Substitutions in a nanobody against a DUF3574 domain-containing protein

A histidine beside a phenylalanine marked the helical site on this target, a DUF3574 domain-containing protein from Bacteroidota. Around them lay aliphatic side chains, glutamines and a pair of arginines.

Target sequence: MKKNIYRILPVLFCIALASCATYQRSDLFFGRDIPDGGQVSEQQWKAFSDSVISHFFPEGYTEWNADGRWKDTKTKVTITEPTKVATFFGKPSKQRDVALDSIAQLYIRRFRQQSVLRSDSKTNVQFISKTQ

Starting nanobody (VHH): EVQLVESGGGLVQPGGSLTLSCAASGSHTSFDFEAWYRQAPGKKRELVAGILPDGSPFYMDSVKGRFTISRDNAKNSVYLQMNSLRAEDTAVYYCAALYVDEDGAYMYWGQGTLVTVSS

Predicted structure:
């Protein structure tokens, strides 16, 4: 019983390691409303993206525009907030986690945000290239 | 400009301890991200430990539980306490600091300090 569990576990671990060649997709959601009025401008976003995000991910990332929407429980109205989303593909690592966490924390501090939502998922990544 | 100066490297026996320090001086001495990296001969420079923008420490798995990072704001210094040293900890250790303003992000590096763990 104990011996069989050990043998099954190492085999499953080796199989899981072989399939760990898959990539992780991470999305960071940057709300652009600033407390006490105003918004993170396109110029401010560009500066943050080109400096902070590009520093941690010089290999590249994709950003896109979105709207965050939720109902305010006090006023009962739907709030819409302009949002920037940055999408990162890479193999999971502690160094990658530190980078994503640092980007989020720097945005929160610079623009006085409450939080930045991070979403992670397993994925497969392939560059499809022109044949020569 | 900004200068980072490491000190505290040296030769130590396995199981021993060292404290590295990184002193900042120049136009700014407060930073948004601070970290220690190391580079062993023939290897790439790797992240070791640091201080996240919110002030919380982080450690790579290879050093967690053995190394402790701390900051002394009055001395503009970051310290890496290295305990239970192993031969594989032998490397040149670099401190690094990130400064971010509205114009850009600027990474500063120290000159490095050698740590040798051997009998």
């Amino acid at each position: 019983m104990k011996k069989n569990i050990y043998r099954i576990l190492p085999v499953l671990f080796c199989i899981a390691l072989a399939s760990c060649a898959t990539y992780q997709r991470s999305d960071l959601f940057f709300g652009r409303d600033i407390p006490d009025g105003g918004q993170v401008s396109e110029q401010q976003w560009k500066a943050f993206s080109d400096s902070v995000i590009s520093h941690f991910f010089p290999e590249g990332y994709t950003e896109w525009n979105a709207d965050g929407r939720w109902k305010d429980t006090k006023t009962k109205v739907t709030i819409t907030e302009p949002t920037k989303v940055a999408t990162f593909f890479g193999k999971p690592s502690k160094q990658r986690d530190v980078a994503l966490d640092s980007i989020a924390q720097l945005y929160i501090r610079r623009f006085r945000q409450q939080s930045v939502l991070r979403s992670d998922s397993k994925t497969n990544v392939q560059f499809i290239s022109k044949t020569q | 400009e900004v200068q980072l100066v490491e000190s505290g490297g040296g030769l130590v026996q396995p199981g021993g301890s060292l404290t590295l320090s990184c002193a900042a001086s120049g136009s700014h001495t407060s930073f948004d991200f601070e970290a220690w990296y190391r580079q062993a001969p023939g290897k790439k420079r790797e992240l070791v430990a640091g201080i996240l923008p919110d002030g919380s420490p982080f450690y790579m798995d290879s050093v967690k539980g053995r190394f402790t990072i701390s900051r002394d704001n009055a001395k503009n210094s970051v310290y890496l306490q290295m305990n239970s040293l192993r031969a594989e900890d032998t490397a040149v250790y670099y401190c690094a600091a990130l400064y971010v303003d509205e114009d850009g992000a600027y990474m500063y590096w120290g000159q490095g300090t050698l740590v040798t763990v051997s009998s």

All structures and changes in binding described here were computed, and none was checked by experiment. Numbering is sequential along each chain rather than by an antibody scheme. Each design was made from the incumbent, the best one so far.

1. The first design changed D to W at position 32, Y to D at 59 and E to W at 102. In CDR1, D32 had rested on target L106 and formed a salt bridge with target R109, while the other two made only glancing contact. The variant ranked far worse and could not be placed reliably. Losing the salt bridge may have contributed, but that substitution was not isolated.

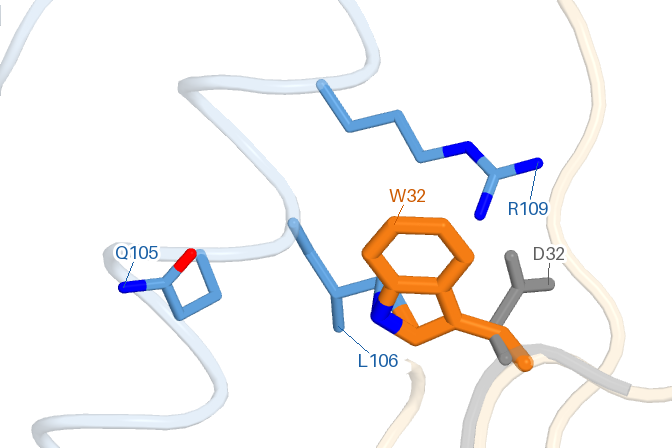
D to W at position 32 near target Q105, L106 and R109, with the old side chain gray, the new one orange and target residues blue. The close-ups each come from a single predicted structure, whose polar contacts are dashed; the text goes by what most predictions agree on, which may be fewer bonds.

2. In CDR2, L to F at position 52 replaced a side chain that grazed target V98, D101, S102 and Q105. This was predicted to weaken binding greatly. No dependable pose emerged, perhaps because the rigid ring did not fit against that helix.

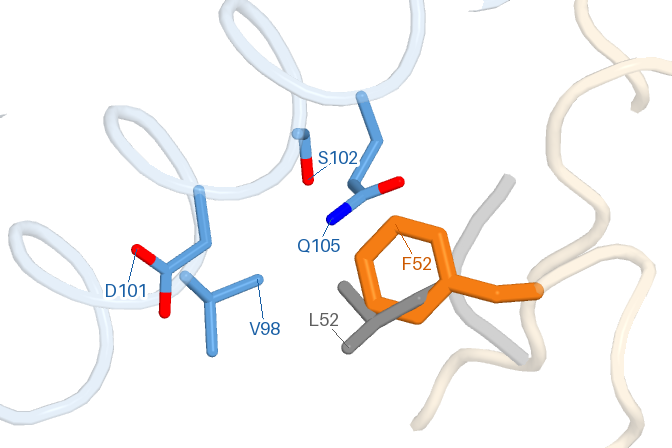
L to F at position 52, with target V98, D101, S102 and Q105.

3. Next came D to Y at position 32, D to G at 54 and Y to F at 59. Binder D32 had paired with target R109, D54 had hydrogen-bonded to target Q105, and Y59 had brushed target K94. The design underperformed badly in silico. Its placement was uncertain, plausibly because two polar anchors disappeared together.

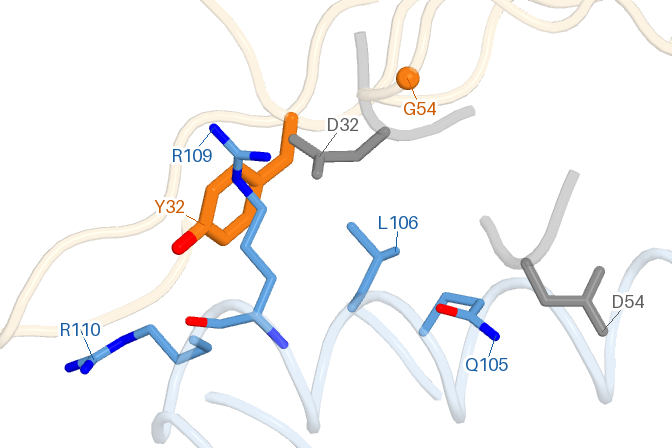
D to Y at position 32 and D to G at 54, with target Q105, L106, R109 and R110.

4. CDR2 received L to F at position 52, P to S at 53 and D to T at 54. Beside the lightly engaged L52, P53 had lain against target S102, Q105 and L106, and D54 had bonded to target Q105. The ranking was far worse, with no trustworthy pose. Given design 2, the phenylalanine alone may have sufficed.

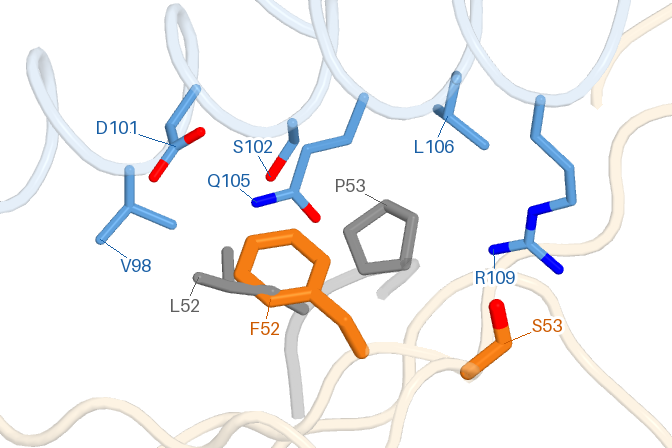
L to F at position 52 and P to S at 53, overlaid on the earlier pose with target V98, D101, S102, Q105, L106 and R109.

5. In CDR3, V to L at position 100 lengthened a side chain that had touched target V52. The modelled interface improved greatly, and this became the incumbent. L100 reached target L106, R109 and R110, while nearby CDR1 and CDR2 contacts rearranged. The extra carbon probably let it cover both the target leucine and the aliphatic stems of the arginines.

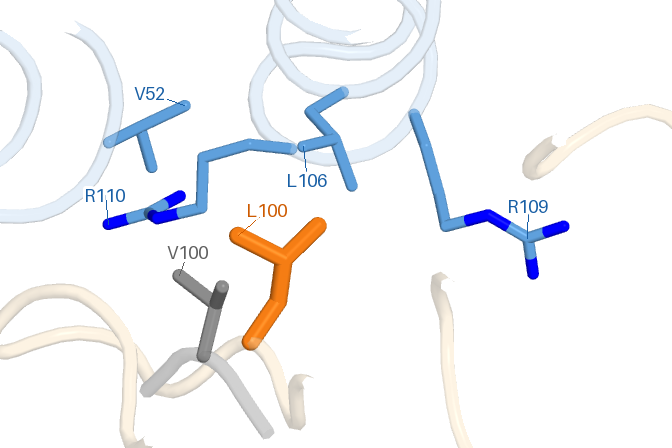
V to L at position 100, with target V52, L106, R109 and R110.

6. CDR3 then took D to G at position 101, D to N at 103 and M to D at 107. The aspartates had skimmed target R110 and A47, respectively, and M107 had leaned on target H55. The design ranked better, and all three substitutions were carried forward. The G101 backbone hydrogen-bonded to target R110, while N103 had no stable partner. D107 lay against target S51 and H55, and both it and framework Y37 hydrogen-bonded to the histidine. These new bonds may explain the gain, though no single substitution could be credited.

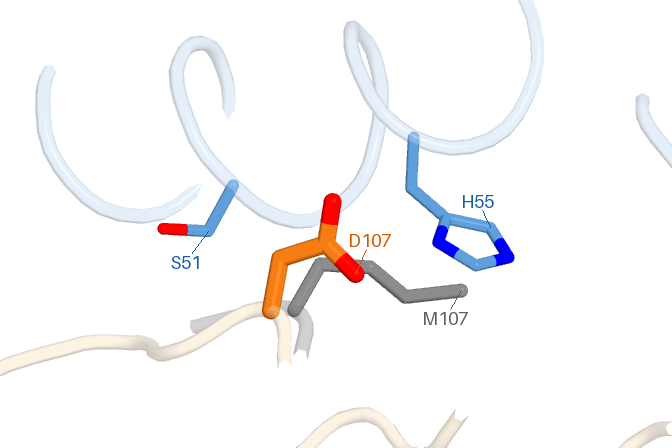
M to D at position 107, with target S51 and H55 and the old binder overlaid on the new pose.

7. L to F at position 52 was tried on this background, where the leucine only brushed target S102. Predicted binding weakened sharply. The ring met target Q105, L106 and R109, but binder L47, P53 and L98 lost their respective contacts with target Q95, L106 and F56. Its bulk apparently disturbed the seating of the wider interface.

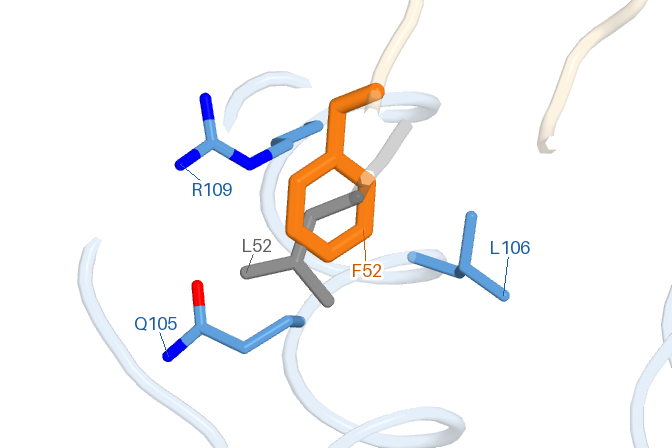
L to F at position 52, with target Q105, L106 and R109 and the old binder overlaid on the new pose.

8. This design combined S to Y at position 56, E to G at 102 and G to Y at 104. S56 in CDR2 had lacked a steady partner, while the two CDR3 residues had grazed target R110 and A47. It ranked far worse. Y56 reached target R109, but the pose shifted and framework L47 and M60 lost their packing against target Q95. The new CDR2 contacts seemingly could not compensate.

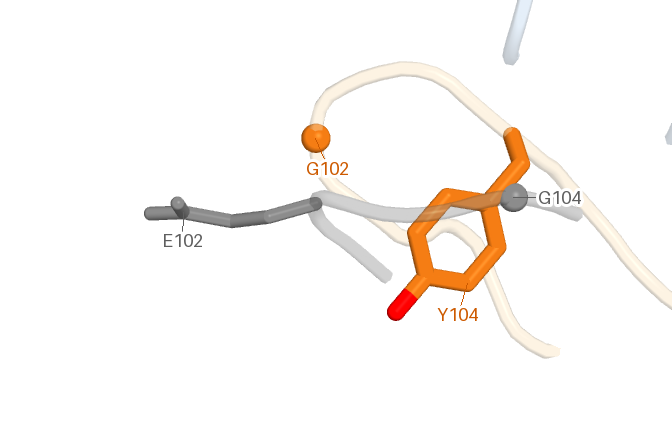
E to G at position 102 and G to Y at 104, with the old binder overlaid on the new pose and no target residue close enough to draw.

9. H to T at position 28 altered a CDR1 residue with no lasting target contact. The ranking was essentially unchanged, and the incumbent stayed. Threonine found no partner either, suggesting that this position lay outside the interface.

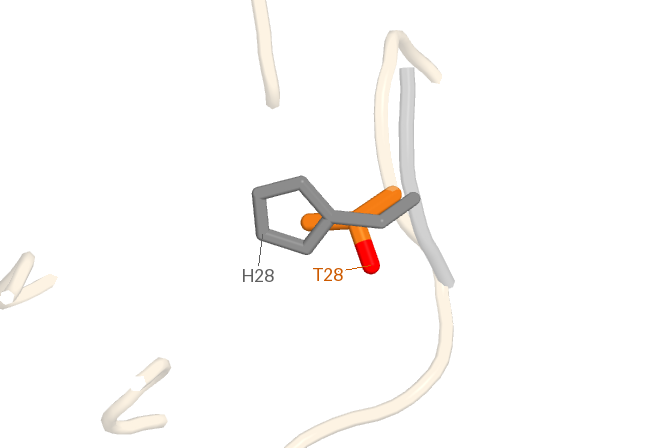
H to T at position 28, with no target residue within drawing range.

10. L to E at position 100 put a carboxylate where leucine had nestled against target V52, L106 and R110. The modelled interface deteriorated severely. Glutamate kept those neighbours and added target F48, so lost contacts were not the explanation. Burying a charge among hydrophobic groups was probably costly, even with an arginine nearby.

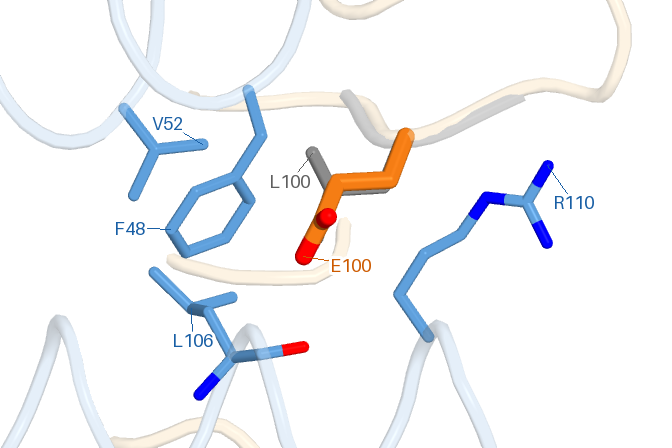
L to E at position 100, with target F48, V52, L106 and R110.

11. The next substitutions were F to Y at position 33, F to V at 58 and E to G at 102. F33 in CDR1 had contacted target F56 and L106, F58 in CDR2 had covered target V98, and E102 had skimmed target R110. The design outperformed the incumbent in silico and replaced it. Y33 added target H55, V58 kept its partner, and N103 hydrogen-bonded to target Q44. The backbone bond to target R110 passed from G101 to G102. Broader aromatic packing and a more pliable loop may both have helped, but their effects were not separated.

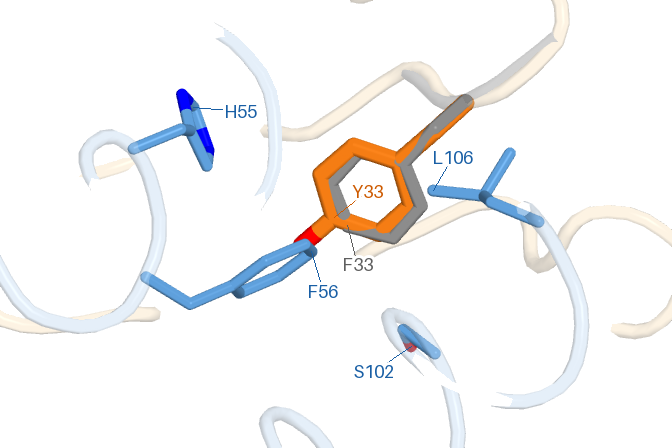
F to Y at position 33, with target H55, F56, S102 and L106.

12. CDR3 was given G to I at position 104, Y to P at 106 and D to F at 107. The first two had lightly touched target A47 and S51, while D107 had hydrogen-bonded to target H55. The result ranked far worse. F107 lay on target H55 and F56 without that bond, and binder Y33 and Y37 stopped packing against the histidine. The ring may have crowded them out, although the proline could also have strained the loop.

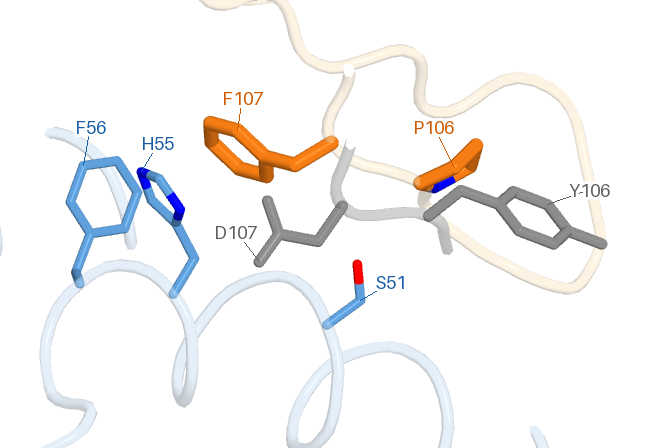
D to F at position 107 and Y to P at 106, with target S51, H55 and F56.

13. Another design made P to R at position 53, V to D at 58 and N to S at 103. P53 had sat on target Q105 and L106, V58 on target V98, and N103 had bonded to target Q44. Binding was predicted to weaken substantially. R53 now approached target R109 and D58 approached target D101, while S103 lacked the hydrogen bond. Repulsion within those like-charged pairs was a likely contributor.

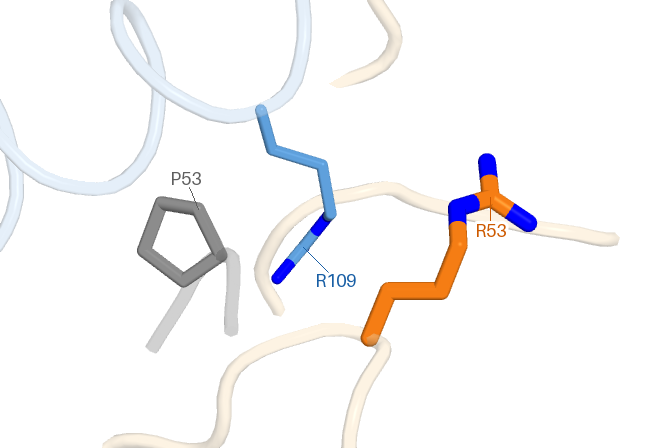
P to R at position 53, with target R109 and the old binder overlaid on the new pose.

14. Y to I at position 33 accompanied A to Y at 96 and G to D at 102. Y33 had spanned target H55, F56 and L106, A96 in CDR3 had grazed the histidine, and G102 had bonded to target R110. The design underperformed heavily in silico. I33 retained only target L106, and D102 lost the backbone bond. Y96 hydrogen-bonded to target H55 as binder Y37 let go, an exchange that probably did little to offset those losses.

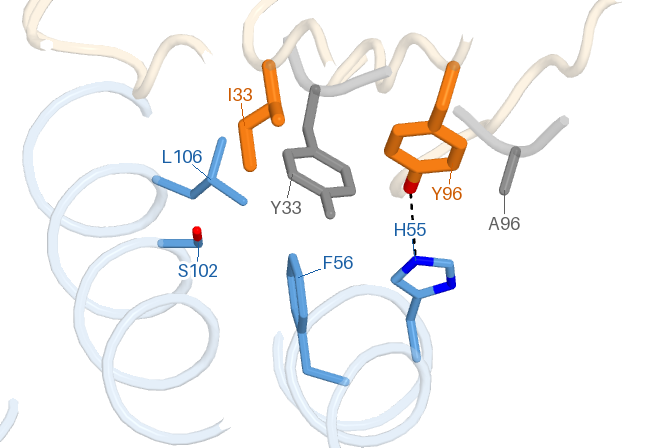
Y to I at position 33 and A to Y at 96, with target H55, F56, S102 and L106.

15. L to N at position 100 replaced a side chain by then enclosed by target F48, V52, L106 and R110. The modelled interface deteriorated greatly. Asparagine made only faint contacts, and binder N103 lost its bond to target Q44. Though similar in shape, the polar amide was apparently a poor match for this hydrophobic pocket.

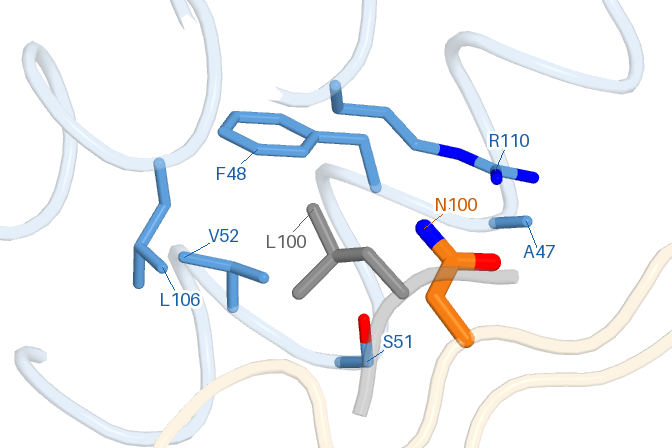
L to N at position 100, with target A47, F48, S51, V52, L106 and R110.

16. Here D to T at position 32 joined L to T at 100 and D to E at 107. D32 had brushed target L106, L100 had filled the pocket, and D107 had engaged target S51 and H55. The variant ranked far worse and gave no reliable pose. A small polar residue in the pocket was a plausible cause, but the other substitutions could not be excluded.

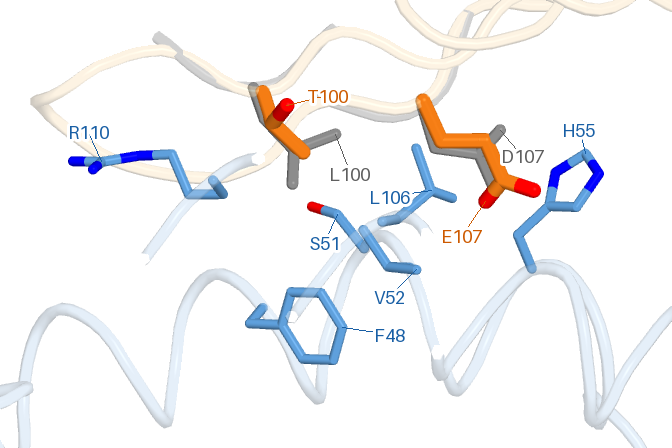
L to T at position 100 and D to E at 107, overlaid on the earlier pose with target F48, S51, V52, H55, L106 and R110.

17. G to S at position 101 changed a CDR3 residue that no longer held a steady target contact. Predicted binding was about the same, and glycine was retained. Serine just grazed target R110 and binder N103 picked up target Q43, apparently too peripheral a gain to matter.

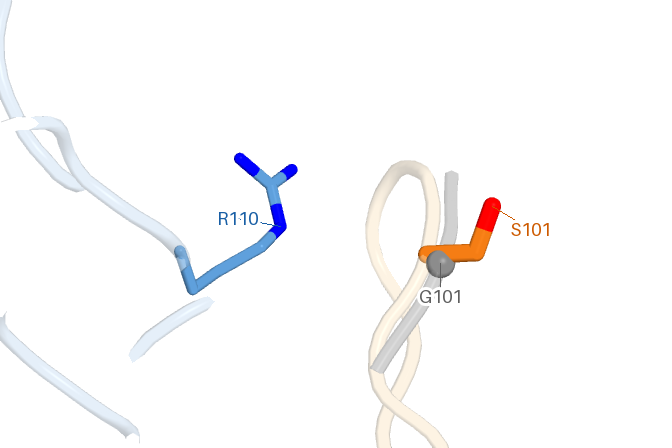
G to S at position 101, with target R110.

The best overall was design 11, which ranked far better than the start and had a confidently predicted interface. It had acquired Y33, V58, L100, G101, G102, N103 and D107.

Final nanobody: EVQLVESGGGLVQPGGSLTLSCAASGSHTSFDYEAWYRQAPGKKRELVAGILPDGSPVYMDSVKGRFTISRDNAKNSVYLQMNSLRAEDTAVYYCAALYLGGNGAYDYWGQGTLVTVSS

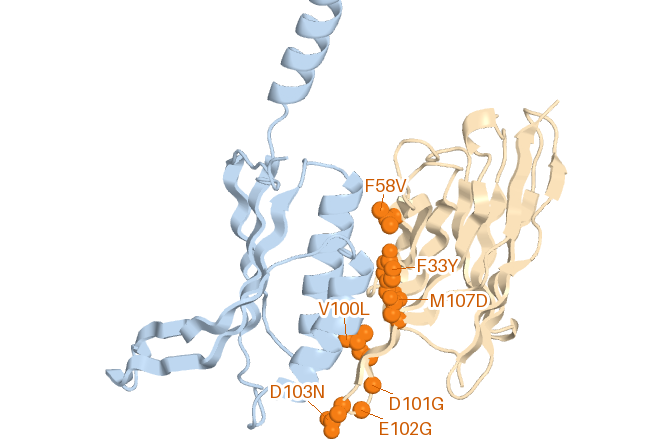
The final complex, with the target pale blue, the binder pale orange and side chains that differ from the start as orange spheres.

The predictions most clearly favored leucine at binder position 100, among target F48, V52, L106 and R110, where valine, glutamate and asparagine all ranked far worse. Around target H55 they favored an aromatic at binder position 33, aliphatic L98, and hydrogen bonds from Y37 and D107. They also favored a flexible G101 and G102 segment offering its backbone to target R110, followed by an amide for target Q44, although these preferences beyond position 100 rested on combined substitutions. At the other end, binder L47, V58, Y59, M60 and D61 held target K94, Q95 and V98. The models argued against phenylalanine at binder position 52 and, less directly, against extra bulk around target H55 or like charges facing target R109 and D101.